Substitutions in a nanobody against Aste57867_14969

The target was the eukaryotic protein Aste57867_14969, possibly a single domain of it: MRQFHLLRNRYHCPTVNVEKLWSLVSEQTKTAAETSKDGKAPIIDVTKSGYFKVLGKGRLPAVPVIVKAKYFSQEAENKIKAVGGACLLTA

The starting nanobody, numbered sequentially along its chain, was: QVQLVETGGGLVQTGGSLRLSCKASGRTSDIRYTGWFRQAPGKERDFVAKIVIYSGLITYADSVKGRFTISRDNASNMVYLLMNNLKPEDTAVYYCAAFVISIYDGEVEEARFYWGQGTQVTVSS

The predicted pose of the binder on its target:
Amino acid sequence: MRQFHLLRNRYHCPTVNVEKLWSLVSEQTKTAAETSKDGKAPIIDVTKSGYFKVLGKGRLPAVPVIVKAKYFSQEAENKIKAVGGACLLTA
Amino acid sequence: QVQLVETGGGLVQTGGSLRLSCKASGRTSDIRYTGWFRQAPGKERDFVAKIVIYSGLITYADSVKGRFTISRDNASNMVYLLMNNLKPEDTAVYYCAAFVISIYDGEVEEARFYWGQGTQVTVSS
């Protein structure tokens, strides 16, 4: 039983889906991005919230965002780019 | 870096139409979206419309929905704003805008707007 537990932890990679990305920032930051006359894209660094990889489940609001993570699924990358954003890899 | 040039402004009567054009040149490969903003005298620059390059996703300000149409010619790096049913409150300097995100060696090199010099649109009653 403990041997299976160790194998399950070999690839520990906390994940977050694109639908939850905006929940990682303050409501003030979210509102500023949605109403910005400058249209500047905020940076959401998921590693600061304890996540390593961004997955593509759900819908991302049509607000440009720069997302920083260790890994991105193809679906996540496509959805981030589709709203005018970009994916930034971190160590 | 990126240069933007607007044309097509002018004087038009209420209910009339105008088509604005913007040509992007320079390092255009990092443009994430292009669009239009406007600034009336004594007011802040306001969003009008944008189009995302990757997806073609279009967004309009509520005040222009149904009257204005943004489009883009991918081959020529031209973006257009067709303005129909113009109203006096649409009177403003219209600016072409491009939002650039460039990434080099794992870091954001640039994340900023580039602006044209603007073109005047005046709608008379």
């Amino acid at each position: 039983m403990r041997q299976f537990h160790l194998l399950r932890n070999r690839y520990h990679c906390p994940t977050v889906n694109v639908e939850k990305l905006w929940s990682l920032v303050s409501e003030q930051t979210k509102t500023a991005a949605e109403t910005s006359k400058d249209g500047k894209a905020p940076i959401i660094d998921v590693t600061k919230s304890g996540y390593f990889k961004v997955l593509g489940k759900g819908r991302l609001p049509a607000v440009p965002v720069i997302v920083k993570a260790k890994y991105f699924s193809q679906e996540a990358e496509n959805k981030i780019k589709a709203v005018g954003g970009a994916c930034l890899l971190t160590a | 870096q990126v240069q933007l040039v607007e044309t097509g402004g002018g004087l038009v009567q209420t209910g009339g139409s105008l088509r604005l054009s913007c040509k992007a040149s320079g390092r255009t490969s990092d443009i994430r979206y292009t669009g239009w903003f406007r600034q009336a005298p004594g007011k802040e620059r306001d969003f009008v419309a944008k189009i995302v390059i990757y997806s073609g996703l279009i967004t309009y300000a509520d005040s222009v929905k149904g009257r204005f149409t943004i489009s883009r010619d991918n081959a020529s790096n031209m973006v257009y704003l067709l303005m129909n049913n113009l109203k006096p409150e649409d009177t403003a300097v219209y600016y072409c805008a491009a939002f650039v995100i460039s990434i080099y060696d794992g870091e954001v090199e640039e994340a900023r707007f580039y602006w044209g010099q603007g073109t005047q649109v005046t709608v008379s009653s």

All structures and binding effects here came from computation, with none measured in the lab.

F113Y was predicted to make no difference to binding. In the binder's CDR3, Phe113 lay against the target's Asp38 and Gly39, and tyrosine did the same. The added hydroxyl found no hydrogen-bond partner, and the starting design stayed.

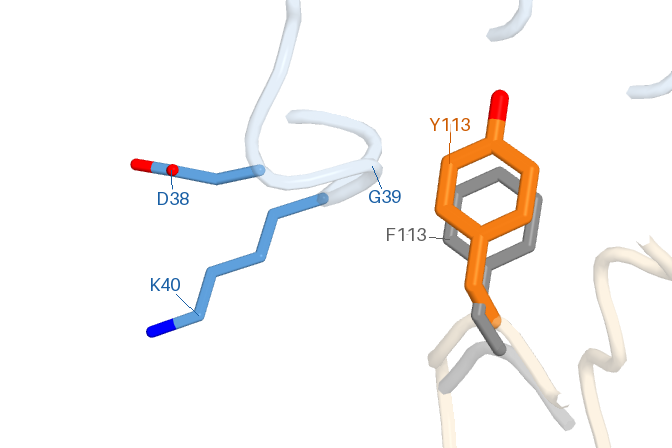
F113Y beside the target's Asp38, Gly39 and Lys40, with the old side chain gray, the new one orange and target residues blue. These views use one predicted model apiece and draw its polar contacts as dashes; the discussion ignores those that don't recur across predictions.

Compared with the starting design, the Y54R mutant showed a large loss of predicted affinity. Tyr54, in CDR2, had hydrogen-bonded to the target's Asn78 and rested on a helix at Asn78, Lys81 and Ala82. With arginine, the complex could not be modelled reliably. Losing the flat ring and bringing a positive charge near Lys81 may both have hurt.

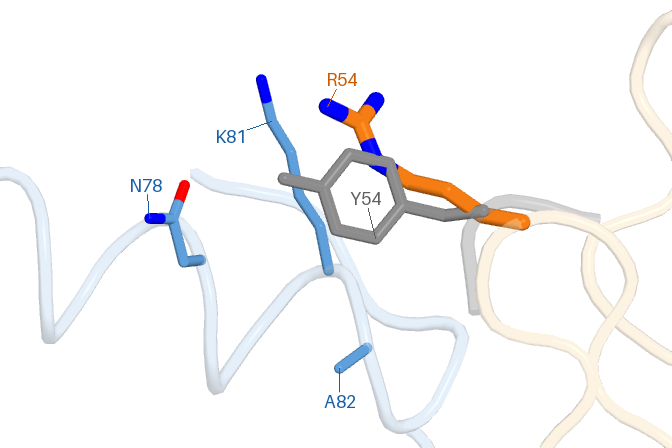
Y54R with the target's Asn78, Lys81 and Ala82.

The mutant carrying G106R outperformed the starting design in predicted binding. Gly106, in CDR3, had only grazed the target's Leu88 and Leu89, whereas arginine hydrogen-bonded to the backbone of Thr90. That added reach probably explained the gain, which came despite the loss of a salt bridge from the binder's framework Glu44 to the target's Lys37. This mutant became the best design so far.

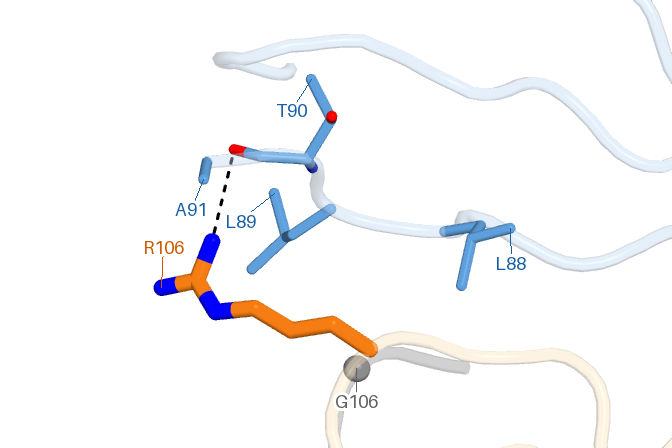
G106R with the target's Leu88, Leu89, Thr90 and Ala91.

I101V was predicted to bind far worse than the best design so far. Ile101, in CDR3, had covered the target's Ile66, Gly85 and Ala86, a largely nonpolar patch. Valine, one carbon smaller, no longer reached Gly85. The binder's Tyr54 also lost the target's Ala82, and its Phe99 lost Lys40, suggesting that a small gap here loosened the wider interface.

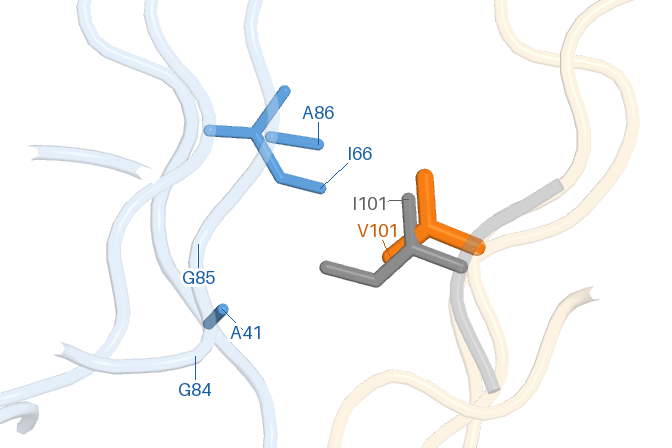
I101V with the target's Ala41, Ile66, Gly84, Gly85 and Ala86.

Relative to the best design so far, Y54S brought a steep drop in computed affinity. Serine made a hydrogen bond to the backbone of the target's Lys81, but gave up tyrosine's bond to Asn78 and its packing along the helix. A small polar group apparently could not replace the ring's broad contact.

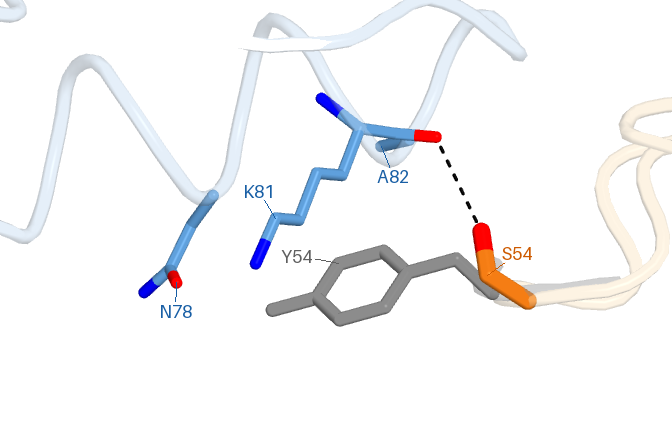
Y54S with the target's Asn78, Lys81 and Ala82.

The I101Q mutant fell far short of the best design so far in predicted binding. No dependable binding pose emerged. Glutamine would put a polar amide where isoleucine had met the target's Ile66, Gly85 and Ala86, and burying an amide without suitable partners is generally costly.

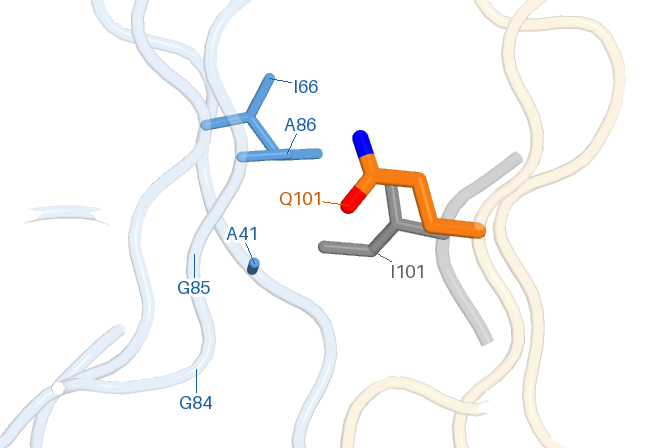
I101Q with the target's Ala41, Ile66, Gly84, Gly85 and Ala86.

For R32M, the prediction was much weaker binding. Arg32, in CDR1, lay against the target's Gly84. Methionine kept that contact, and the salt bridge from the binder's Glu44 to the target's Lys37 even returned, so the contacts did not explain the loss. Arginine's charge or length may have mattered in some other way.

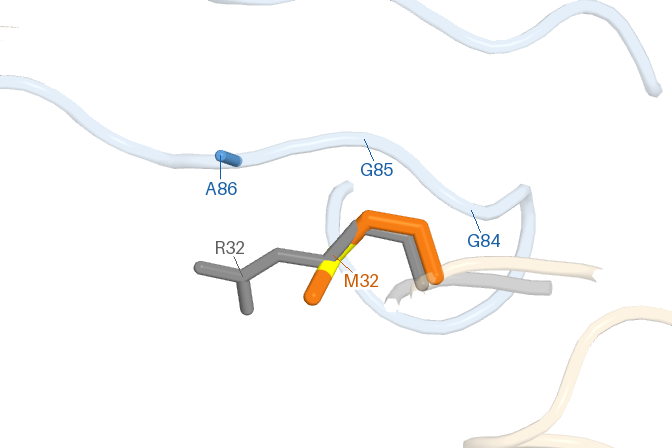
R32M with the target's Gly84, Gly85 and Ala86.

Next to the best design so far, the binder carrying Y54F showed essentially unchanged predicted affinity. Phenylalanine lost the hydrogen bond to the target's Asn78 but still covered Asn78, Lys81 and Ala82, and the binder's Glu44 regained its salt bridge. Together with the arginine and serine mutants, this suggested that the ring mattered more than the hydroxyl. Tyrosine was retained.

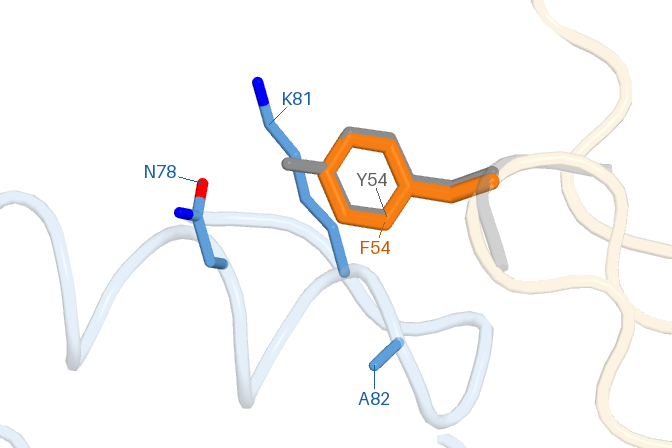
Y54F with the target's Asn78, Lys81 and Ala82.

The mutant with I101A badly underperformed the best design so far in modelled binding. Its position on the target was uncertain. Alanine's lone methyl group presumably left much of the space over the target's Ile66, Gly85 and Ala86 empty, in line with the loss seen for valine.

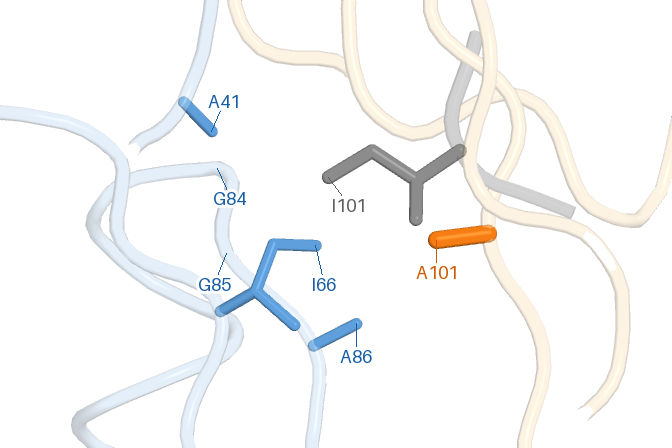
I101A with the target's Ala41, Ile66, Gly84, Gly85 and Ala86.

I101Y was computed to be far worse for binding. It too gave no trustworthy complex, perhaps because the large ring could not fit against the target's Ile66 and Ala86. With smaller, polar and larger replacements all faring poorly, this site appeared to need isoleucine's particular size and nonpolar shape.

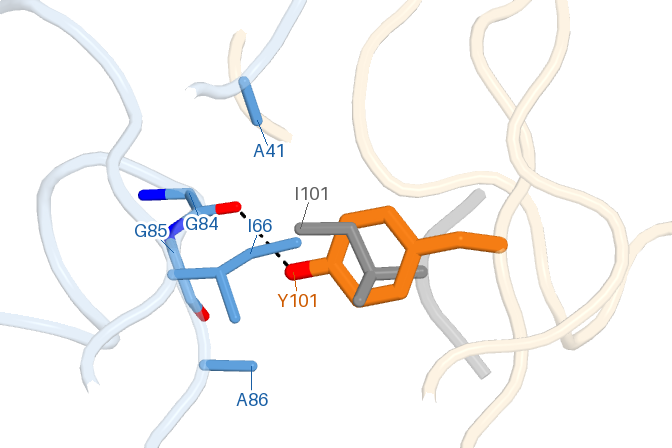
I101Y with the target's Ala41, Ile66, Gly84, Gly85 and Ala86.

Against the best design so far, E107K left predicted affinity about where it was. Glu107, in CDR3, only brushed the target's Leu88, as did lysine. Reversing the charge probably mattered little because neither side chain had a charged partner on the target. The substitution was not kept.

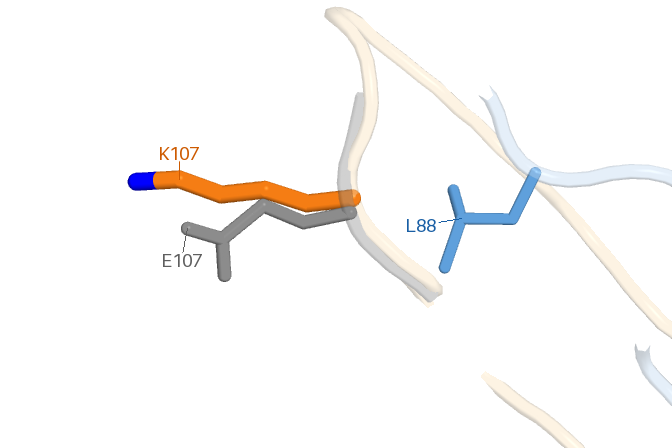
E107K with the target's Leu88.

The E107H mutant roughly matched the best design so far in predicted binding. Like glutamate, histidine stayed at the fringe of the target's Leu88. Elsewhere, the binder's Arg45 gained a backbone hydrogen bond with the target's Lys37, while its Phe99 lost contact with Lys40. These shifts brought no net benefit, and Glu107 stayed.

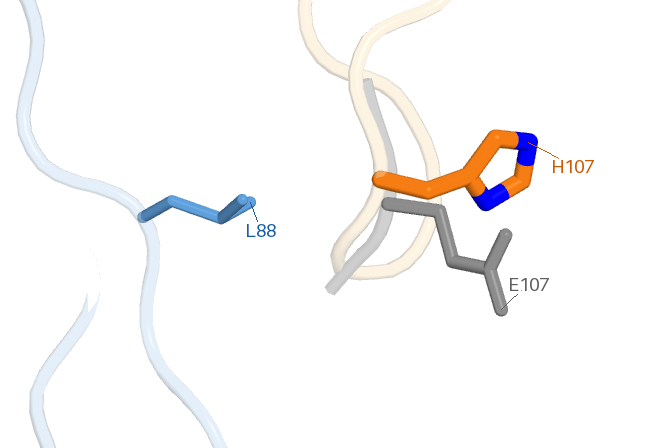
E107H with the target's Leu88.

F113N was predicted to improve binding. Asparagine lay against the target's Asp38 and Gly39 just as phenylalanine had, and the binder's Phe99 picked up a contact with the target's Pro64. A small polar side chain may have suited this polar surface better than either aromatic ring, or let CDR3 settle differently, though the contacts left the cause open. G106R/F113N became the best design so far.

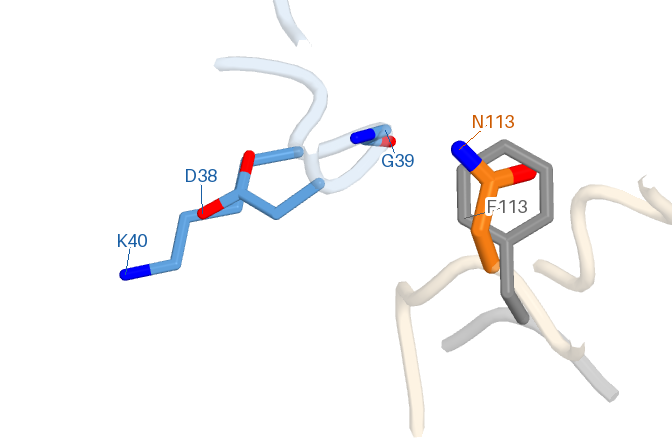
F113N with the target's Asp38, Gly39 and Lys40.

In comparison to that design, S55G produced no real change in computed affinity. Ser55, in CDR2, had touched the target's Ala82 and hydrogen-bonded to its backbone, while glycine made no lasting contact. The binder's Leu57 also lost the target's Ala62 and Val83, and its Asn113 lost Gly39. These contacts seemed to contribute little, but with no gain from the substitution, serine was kept.

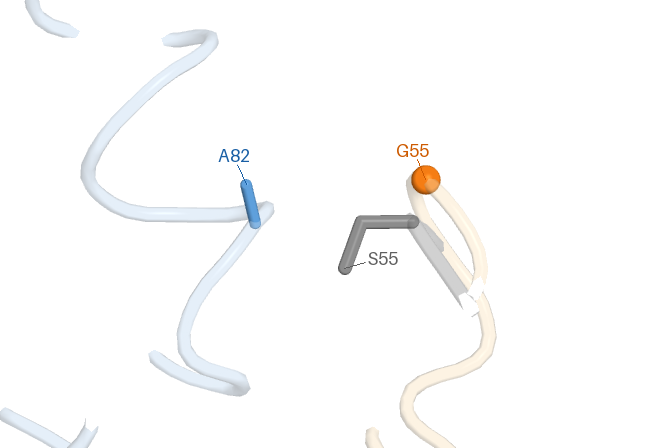
S55G with the target's Ala82.

The binder carrying R32F was expected to bind much less well than the best design so far. Arginine's contact with the target's Gly84 gave way to a complex that could not be placed with confidence. Since flexible methionine and rigid phenylalanine both fared poorly, a nonpolar side chain was evidently not enough here.

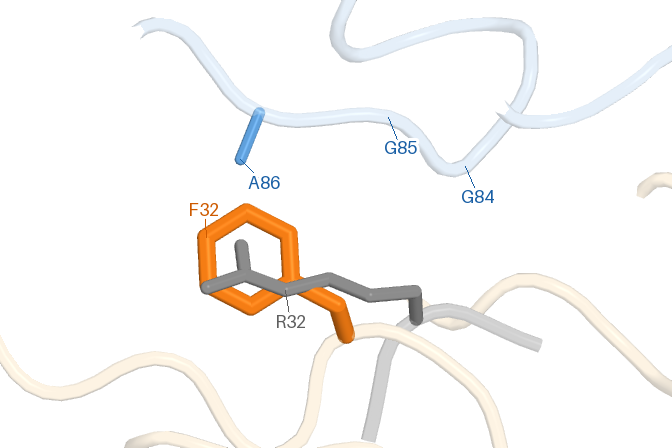
R32F with the target's Gly84, Gly85 and Ala86.

For A111N, the computed verdict was better binding. Ala111, in CDR3, had scarcely reached the target's Ile66. Asparagine packed against Lys40, Ala41 and Ile66 and hydrogen-bonded to the backbone of Ala41. It probably helped by filling unused space while pairing with an available backbone group, even though the binder's Asn113 lost contact with the target's Asp38. G106R/A111N/F113N became the best design so far.

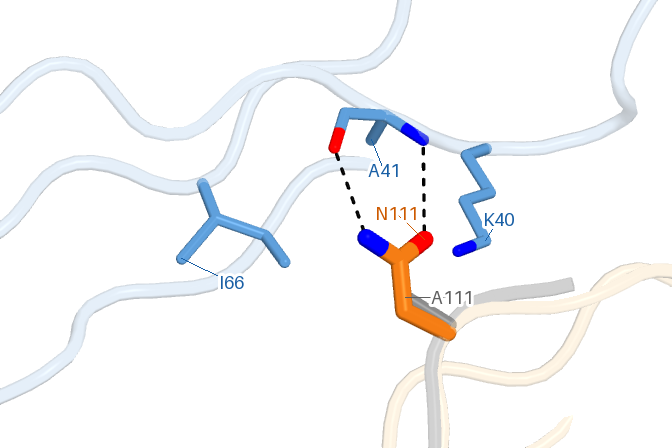
A111N with the target's Lys40, Ala41 and Ile66.

Made on this new background, S55G again showed no appreciable change in predicted affinity. The hydrogen bond and packing at the target's Ala82 disappeared, and the binder's Leu57 lost Val83, while its Asn113 gained a hydrogen bond to the backbone of the target's Asp38. The repeated result suggested that serine was dispensable, although it was again retained.

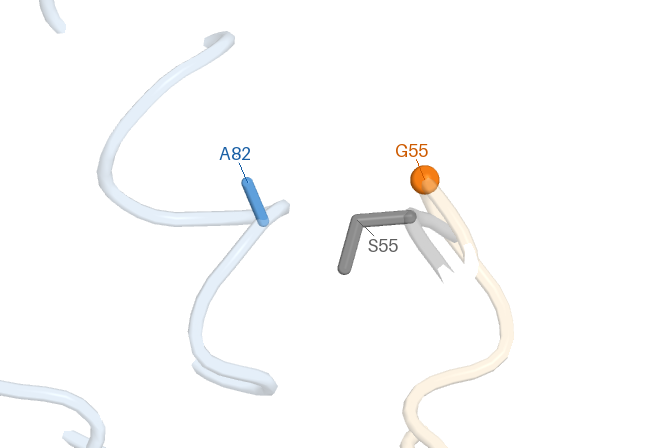
S55G with the target's Ala82.

The Y33W mutant was on a par with the best design so far in predicted binding. Tyr33, in CDR1, had rested on the target's Pro64, which the larger tryptophan only skimmed. The salt bridge from the binder's Glu44 to the target's Lys37 was also lost. The extra ring area bought no extra contact, and tyrosine stayed.

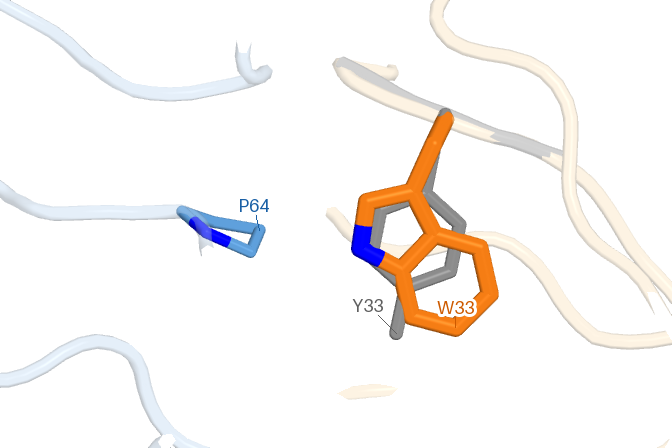
Y33W with the target's Pro64.

The best design overall was G106R/A111N/F113N, which had a confidently modelled interface and was predicted to bind far better than the starting nanobody: QVQLVETGGGLVQTGGSLRLSCKASGRTSDIRYTGWFRQAPGKERDFVAKIVIYSGLITYADSVKGRFTISRDNASNMVYLLMNNLKPEDTAVYYCAAFVISIYDREVEENRNYWGQGTQVTVSS

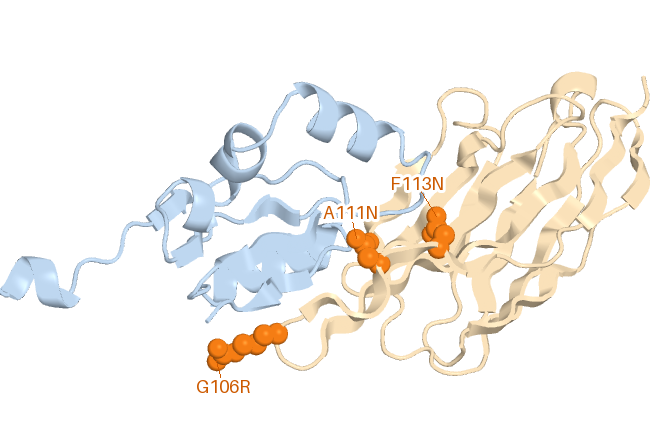
The whole final complex, with the target pale blue, the binder pale orange and the side chains that differ from the start as orange spheres.

On this target, the predictions favored a binder anchored by close-fitting side chains. Isoleucine at binder position 101 suited the target's Ile66, Gly85 and Ala86, and an aromatic ring at 54, either tyrosine or phenylalanine, suited the helix at Asn78, Lys81 and Ala82. Arginine was preferred at 32, beside the target's Gly84, for reasons that remained unclear. The binder's Val52, Leu57, Phe99, Ile103 and Val108 supplied further nonpolar packing but were never varied.

The predicted gains all came from polar side chains in CDR3. Asparagine at 111 bonded to the backbone of the target's Ala41, and arginine at 106 and asparagine at 113 each helped when introduced, although neither was among the main contacts in the final model. Binder positions 33, 55 and 107 tolerated the substitutions tried, and the salt bridge to the target's Lys37 came and went without tracking the outcome. The predictions argued against shrinking, enlarging or adding polarity at 101, removing the ring at 54, and replacing Arg32 with a nonpolar residue.